Engineer: An arginine on one of the target's helices forms salt bridges with two acidic residues of our starting nanobody. The target is an Activator of Hsp90 ATPase homologue 1/2-like C-terminal domain-containing protein from Acidobacteriota.

Target sequence: MRFDVTRSATLQIKIESDAAHIFEYLSDATKLSLWFPDQAVFEPQIGGRYHFRWKETAGLWSGVVTDFVRGSTLAFTWRPPDEPYETNVRFRLIPQSSETVVELTHSGFTSSGSLDKAIEAWRFYLQNLKSVMEEATDLRGRSNKRRSPAPVRPRRQRKAKA

Starting nanobody, numbered sequentially: QVQLVESGGGLVQAGDSLRLSCAASGRTSSTLQYAWFRQAPGKEREFVAAIRLVDGSTYYADSVRGRFTISKDNAKNTVNLRMNSLKSEDTAIYYCAALVEVIVPLSVNPDDVDYWGQGTQVTVSS

Computed backbone of the complex, before any changes:
């Protein structure tokens, strides 16, 4: 039967590191917390579960690892706190000599507004991954007035009491 | 860290062809996409064409599809825009752009550009 068309985006950034090293930053809870969530629990295997927390937001982002090829591919479902549906995140690492292209695809969005916010968030966090790995500099919470965005999370529809 | 220098602009007549070049120098290794944008008098800067370096795929604005061709010369580190069947509507300053990120489906927002060239004028007289 016919269903709503879903939307996706793919983002790429190049990092001066090998794919195996970058994959550790995608799949190890301690290394994830250096650039992405403030706190992470992550089981690095297909069927593994994860929970991410950002200090300035309520609740946990969570999901299940759906693809895992060490040094190459990581995919997982993505459910923000209090959201009625999940989306899908896929990382693919493309080695290019001494560098690696990090490709992120986030799919399953039902609106362009949600996708646009996800793109903005992922642009920041991919840039932060690059900054942490290449320059040992964490961009989250820097003192300029622009604050780190929360990861992909369309706010719940306006609630009467919100 | 990336410098972009355009050349090849000028005055031509409708129906003519013109080739723009963009020389890229500096720390270009992080660049994943080159693009051309243009800005006509009184209008916002708009996307023209892009080339994605990972696989060489190209993208065009609807207004130029079939008439313009973007290409990358890796030996010279130049990005070229061949413009055929020029129209007066193509009159604009043309800007070379470099992006250290790629967004698909193609995001053509000028705010995504990391480095701009200074621009080269193309004027198409009828």
């Amino acid at each position: 039967m016919r269903f709503d068309v879903t939307r996706s985006a793919t983002l790429q950034i190049k990092i001066e590191s090998d794919a195996a090293h970058i994959f550790e930053y995608l799949s190890d809870a301690t290394k994830l917390s250096l650039w992405f969530p403030d706190q992470a629990v992550f089981e690095p295997q297909i069927g593994g579960r994860y929970h991410f927390r950002w200090k300035e937001t309520a609740g946990l982002w969570s999901g299940v690892v759906t693809d895992f090829v060490r040094g190459s591919t990581l995919a997982f479902t993505w459910r923000p706190p209090d959201e009625p549906y999940e989306t899908n995140v896929r990382f693919r690492l493309i080695p290019q000599s001494s560098e690696t292209v990090v490709e992120l695809t986030h799919s399953g969005f039902t609106s362009s507004g949600s996708l646009d916010k996800a793109i903005e968030a992922w642009r920041f966090y991919l840039q932060n991954l690059k900054s942490v790995m290449e320059e040992a500099t964490d961009l989250r919470g820097r003192s300029n007035k622009r604050r780190s965005p929360a990861p992909v999370r369309p706010r719940r529809q306006r609630k009467a009491k919100a | 860290q990336v410098q972009l220098v355009e050349s090849g602009g000028g005055l031509v007549q409708a129906g003519d062809s013109l080739r723009l070049s963009c020389a890229a120098s500096g720390r270009t290794s992080s660049t994943l996409q080159y693009a051309w944008f243009r800005q006509a008098p009184g209008k916002e800067r708009e996307f023209v064409a892009a080339i994605r370096l990972v696989d060489g795929s190209t993208y065009y604005a609807d207004s130029v599809r079939g008439r313009f061709t973007i290409s990358k010369d890796n030996a010279k580190n130049t990005v070229n825009l061949r413009m055929n069947s020029l129209k007066s509507e193509d009159t604009a300053i043309y800007y070379c752009a470099a992006l250290v990120e790629v967004i698909v489906p193609l995001s053509v927002n000028p705010d995504d550009v990391d480095y701009w060239g200074q621009g080269t004028q193309v004027t198409v007289s009828s």

Analyst: That is Arg123, paired with the binder's Glu101 and Asp112 in CDR3. The same loop makes backbone hydrogen bonds to a target strand at Thr10 and Gln12. All structures and binding effects here are computed estimates, with no experimental test behind them.

Engineer: What about L32V with D112E? The binder's Leu32, in CDR1, rests on target Gln12, Ile13 and Lys14, while Asp112 pairs with Arg123.

Analyst: The pair is expected to reduce affinity, and the model cannot place this variant reliably. Valine shortens the nonpolar reach and glutamate lengthens the acidic one, so either could be responsible.

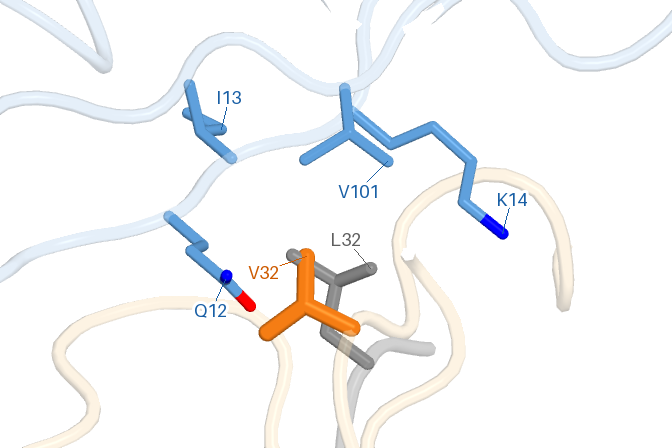
L32V near target Gln12, Ile13, Lys14 and Val101, with the old side chain gray, the new orange and target residues blue. These views use one predicted model apiece and draw its polar contacts as dashes; the description keeps to bonds found in a majority of the models.

Engineer: And S29H? The backbone of CDR1's Ser29 hydrogen-bonds to target Lys14.

Analyst: It is expected to reduce affinity, with no dependable binding mode. Histidine has the same backbone, so its bulkier ring may be the difficulty.

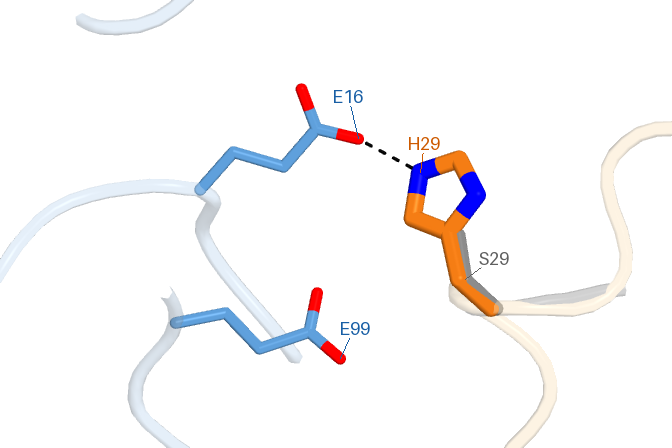
S29H with target Glu16 and Glu99.

Engineer: What of L32F with V54L? Leu32 lies against the strand, and Val54 in CDR2 grazes target Gln12, Gln96 and Val101.

Analyst: Together they are expected to reduce affinity, and the placement is uncertain. Both add bulk and could crowd the target, but their effects cannot be separated.

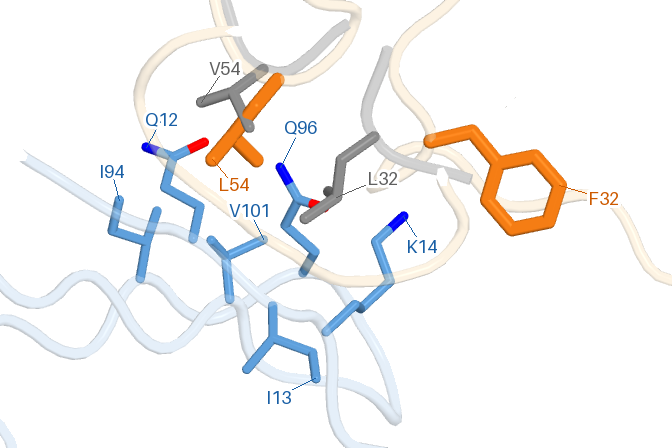
L32F and V54L overlaid on the parent's pose, near target Gln12, Ile13, Lys14, Gln96 and Val101.

Engineer: How does L32R fare on that same Gln12 to Lys14 stretch?

Analyst: Lower affinity is expected, without a trustworthy complex. Arginine brings positive charge near target Lys14 and probably disrupts leucine's nonpolar fit.

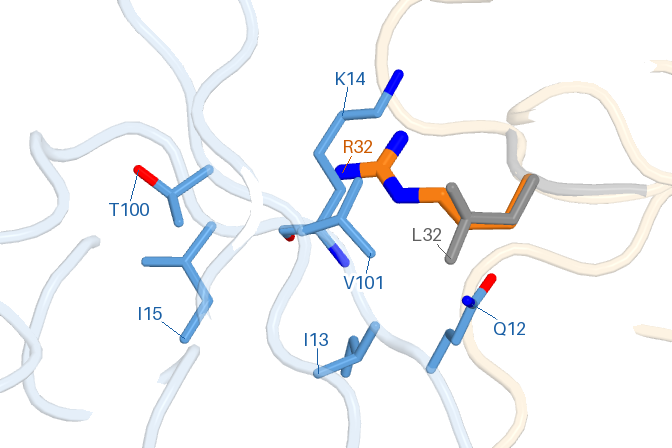
L32R overlaid on the parent's pose, near target Gln12, Ile13, Lys14 and Val101.

Engineer: Take R52F with V102F. Arg52 in CDR2 brushes target Gln12, while Val102 in CDR3 leans on it and bonds to its backbone.

Analyst: This variant is expected to reduce affinity and has no reliable orientation. An aromatic ring might disturb the backbone pairing, though either substitution could be at fault.

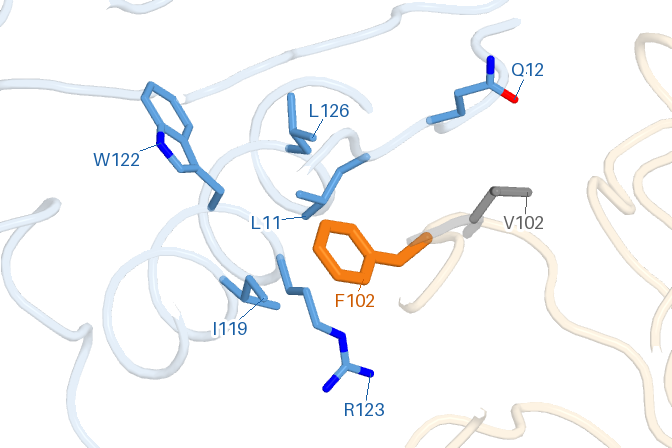
V102F overlaid on the parent's pose, near target Leu11, Gln12, Ile119, Trp122 and Arg123.

Engineer: What about L32E, replacing the leucine beside target Ile13 and Lys14 with an acid?

Analyst: It is expected to reduce affinity, again without a clear placement. Since both charges fare worse than leucine, I infer that nonpolar contact matters more here than a possible salt bridge.

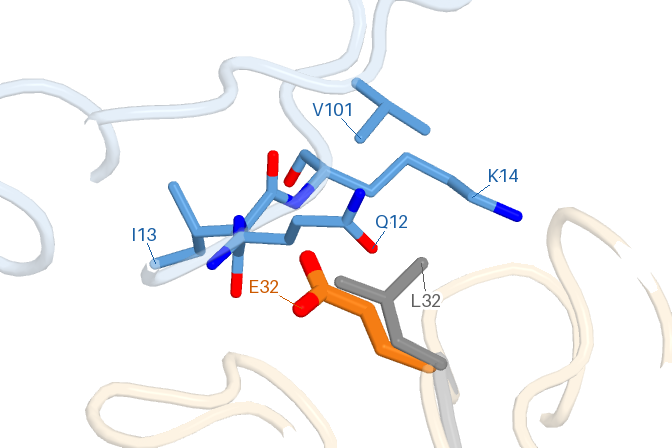
L32E overlaid on the parent's pose, near target Gln12, Ile13, Lys14 and Val101.

Engineer: And V54S, where valine lightly contacts target Gln12, Gln96 and Val101?

Analyst: A drop in affinity is expected, and the geometry is unresolved. Valine may provide useful nonpolar cover or shape the loop, but such faint contacts explain little.

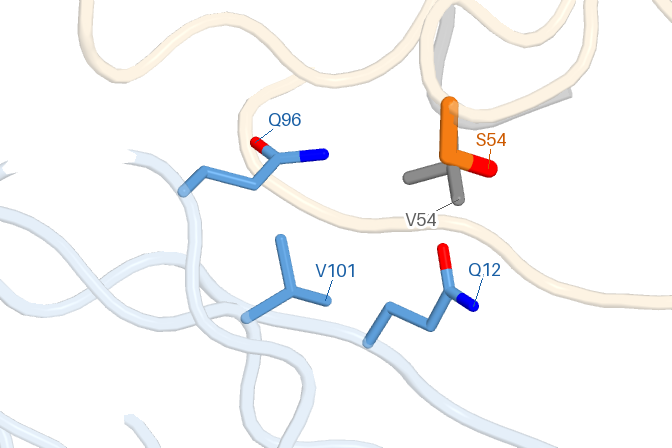
V54S overlaid on the parent's pose, near target Gln12, Gln96 and Val101.

Engineer: What does E101D do? The binder's Glu101 forms a salt bridge with Arg123.

Analyst: It is expected to reduce affinity, with no convincing arrangement. Aspartate keeps the charge but loses a methylene, perhaps bringing a shorter, more polar side chain to a spot that suits it poorly.

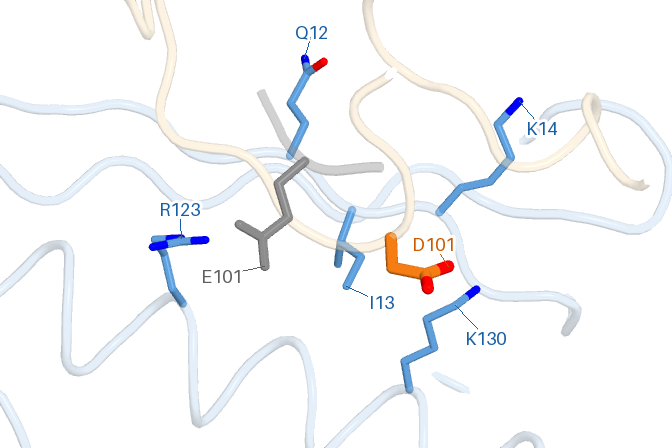
E101D overlaid on the parent's pose, near target Ile13, Arg123 and Lys130.

Engineer: How about R52E, reversing the charge that skims target Gln12?

Analyst: The reversal is expected to reduce affinity, and the model settles on no clear complex. Arginine's marginal contact does not explain why.

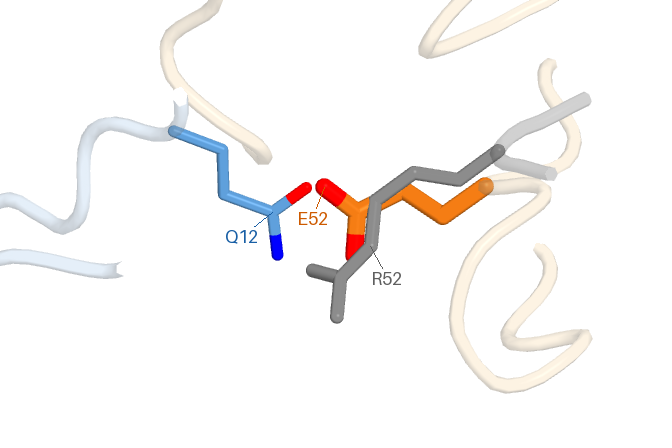
R52E with target Gln12.

Engineer: Consider S29E with V104L. The binder's Ser29 and Val104 bond through their backbones to target Lys14 and Thr10, respectively.

Analyst: The combination is expected to reduce affinity and leaves the placement in doubt. Larger side chains could unsettle either bond, and leucine favors strand geometry less than valine does. Neither substitution is isolated.

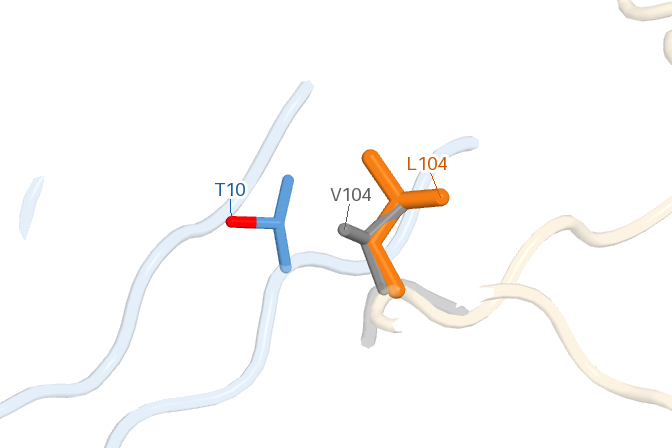
V104L with target Thr10.

Engineer: And E101L, putting leucine where glutamate pairs with Arg123?

Analyst: It is expected to enhance affinity greatly, and this variant becomes the parent sequence. Leu101 nestles against target Leu11, Ile13, Arg123 and Leu126. This patch between strand and helix is largely nonpolar, as is arginine's stem, so covering it probably outweighs the lost salt bridge.

Elsewhere, the binder's Ser29 and Arg52 gain hydrogen bonds to target Glu16 and Gln12, respectively. Its Val104 settles against Thr10, while its Ile103 loses contact with Arg123.

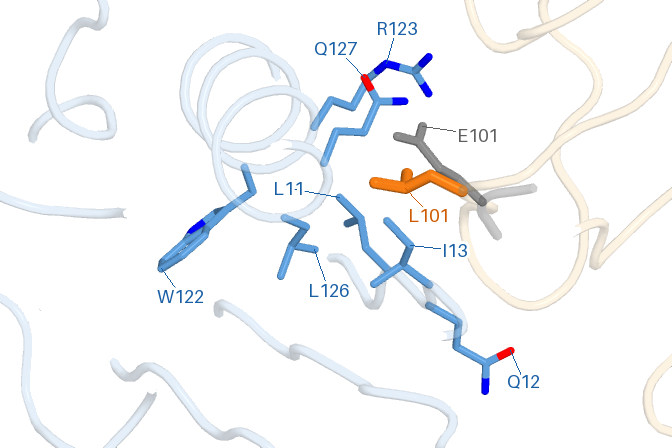
E101L with target Leu11, Ile13, Arg123 and Leu126.

Engineer: What about V100E with P105S, both in CDR3? Val100 touches target Ile13 and Lys130, and Pro105 has no lasting contact.

Analyst: The pair is expected to enhance affinity, so both join the parent sequence. Glu100 only grazes target Gln12, Ile13 and Lys14, and Ser105 makes no stable contact. The binder's Leu32 and Val54 now rest on target Val101. Leu101 trades Leu11 and Ile13 for Gln127, and Ser29 loses its bond to Glu16.

An acid near the target's lysines, or a loop freed from proline, might help the binder reseat, but neither substitution can take the credit alone.

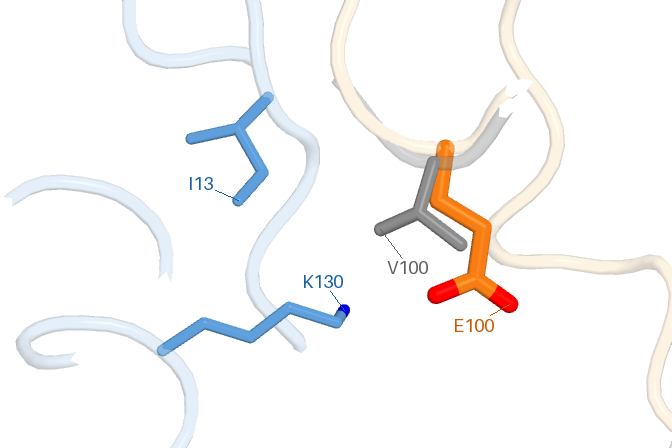
V100E with target Ile13 and Lys130.

Engineer: And R52S? In this parent, Arg52 is back to just brushing target Gln12.

Analyst: It is expected to enhance affinity and is carried forward. Ser52 has no persistent target contact, but Ser29 regains its hydrogen bond to Glu16. A small neutral residue may let the loops settle in a way that arginine, glutamate and phenylalanine do not, although the last two appear only in the starting background.

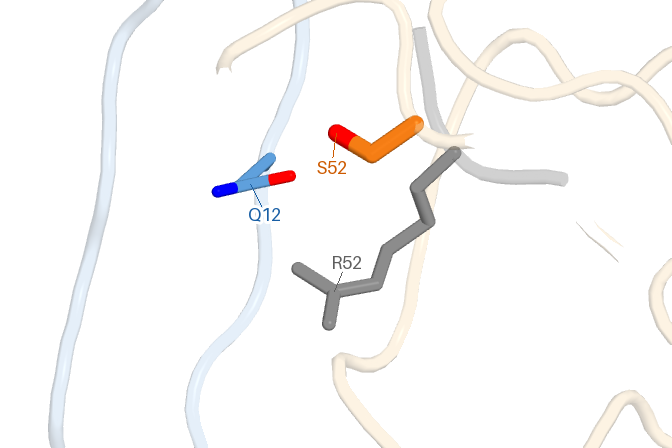
R52S with target Gln12.

Engineer: What happens with L101F? The binder's Leu101 now lies against Arg123 and Gln127.

Analyst: Affinity is expected to stay about the same, so the parent sequence keeps leucine. Phe101 reaches target Leu11, Ile13, Arg123 and Leu126, while the binder's Leu32 loses target Val101. The patch seems to accept either hydrophobic residue, with gains and losses perhaps cancelling.

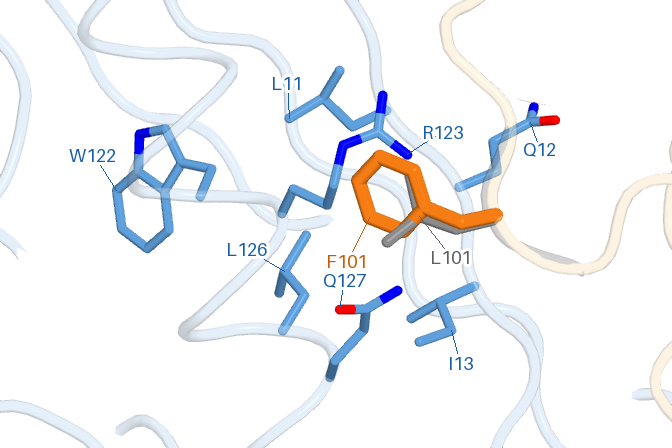
L101F with target Leu11, Ile13, Arg123 and Leu126.

Engineer: And T31R together with L101F? Thr31 in CDR1 skims target Lys14, and Leu101 contacts Arg123 and Gln127.

Analyst: This is expected to reduce affinity sharply, with no credible placement. Because L101F alone changes little, T31R is the likely cause, at least in this combination. A long cation beside Lys14 could bring both repulsion and crowding.

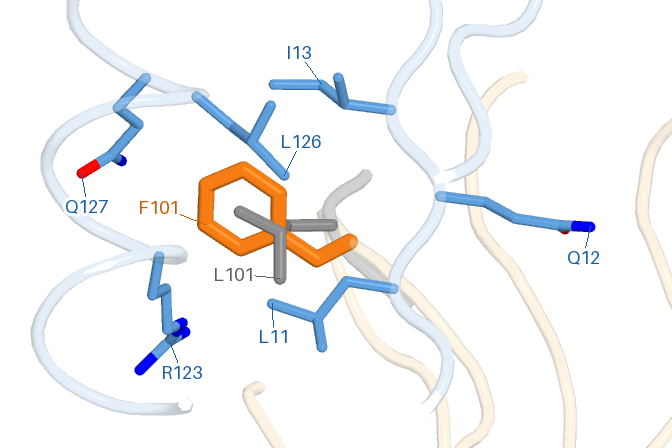
L101F with target Leu11, Ile13, Arg123, Leu126 and Gln127.

Engineer: Which design comes out best overall?

Analyst: The one carrying R52S, V100E, E101L and P105S. It is expected to enhance affinity greatly over the start, and its interface is modeled with confidence.

Final sequence: QVQLVESGGGLVQAGDSLRLSCAASGRTSSTLQYAWFRQAPGKEREFVAAISLVDGSTYYADSVRGRFTISKDNAKNTVNLRMNSLKSEDTAIYYCAALELVIVSLSVNPDDVDYWGQGTQVTVSS

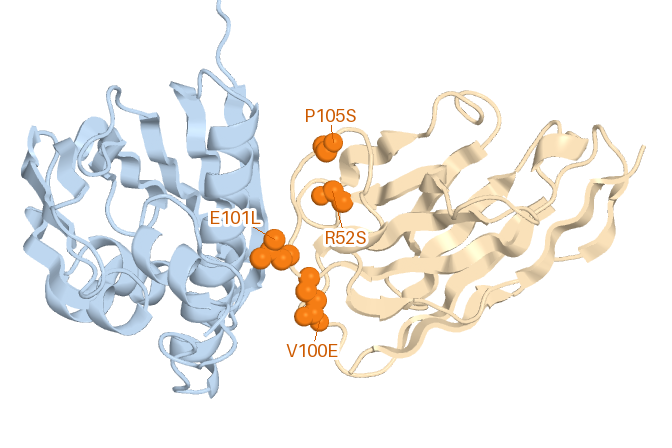
The final complex, with the target pale blue, the binder pale orange and side chains that differ from the start as orange spheres.

Engineer: So what does this target want from a binder?

Analyst: The predictions favor a hydrophobic residue at binder position 101, leucine or phenylalanine, against the helix bearing Arg123, while Asp112 supplies the salt bridge. The binder's Val102 and Val104 pair with the target backbone at Gln12 and Thr10, and Ile103 between them covers Leu11 and Ile119.

In CDR1, they favor leucine at 32 over the target strand and a small residue at 29, where serine bonds to Lys14 and Glu16. Ser30 adds a hydrogen bond to target Lys130. In CDR2, they favor serine at 52 and valine at 54, against target Val101. Binder Glu100 and Ser105 are supported only as a pair.

They disfavor charge at binder position 32, acids at 52 and 101, histidine at 29, serine at 54 and probably arginine at 31. Extra bulk at 102 or 104 is also suspect, though it appears only alongside other substitutions.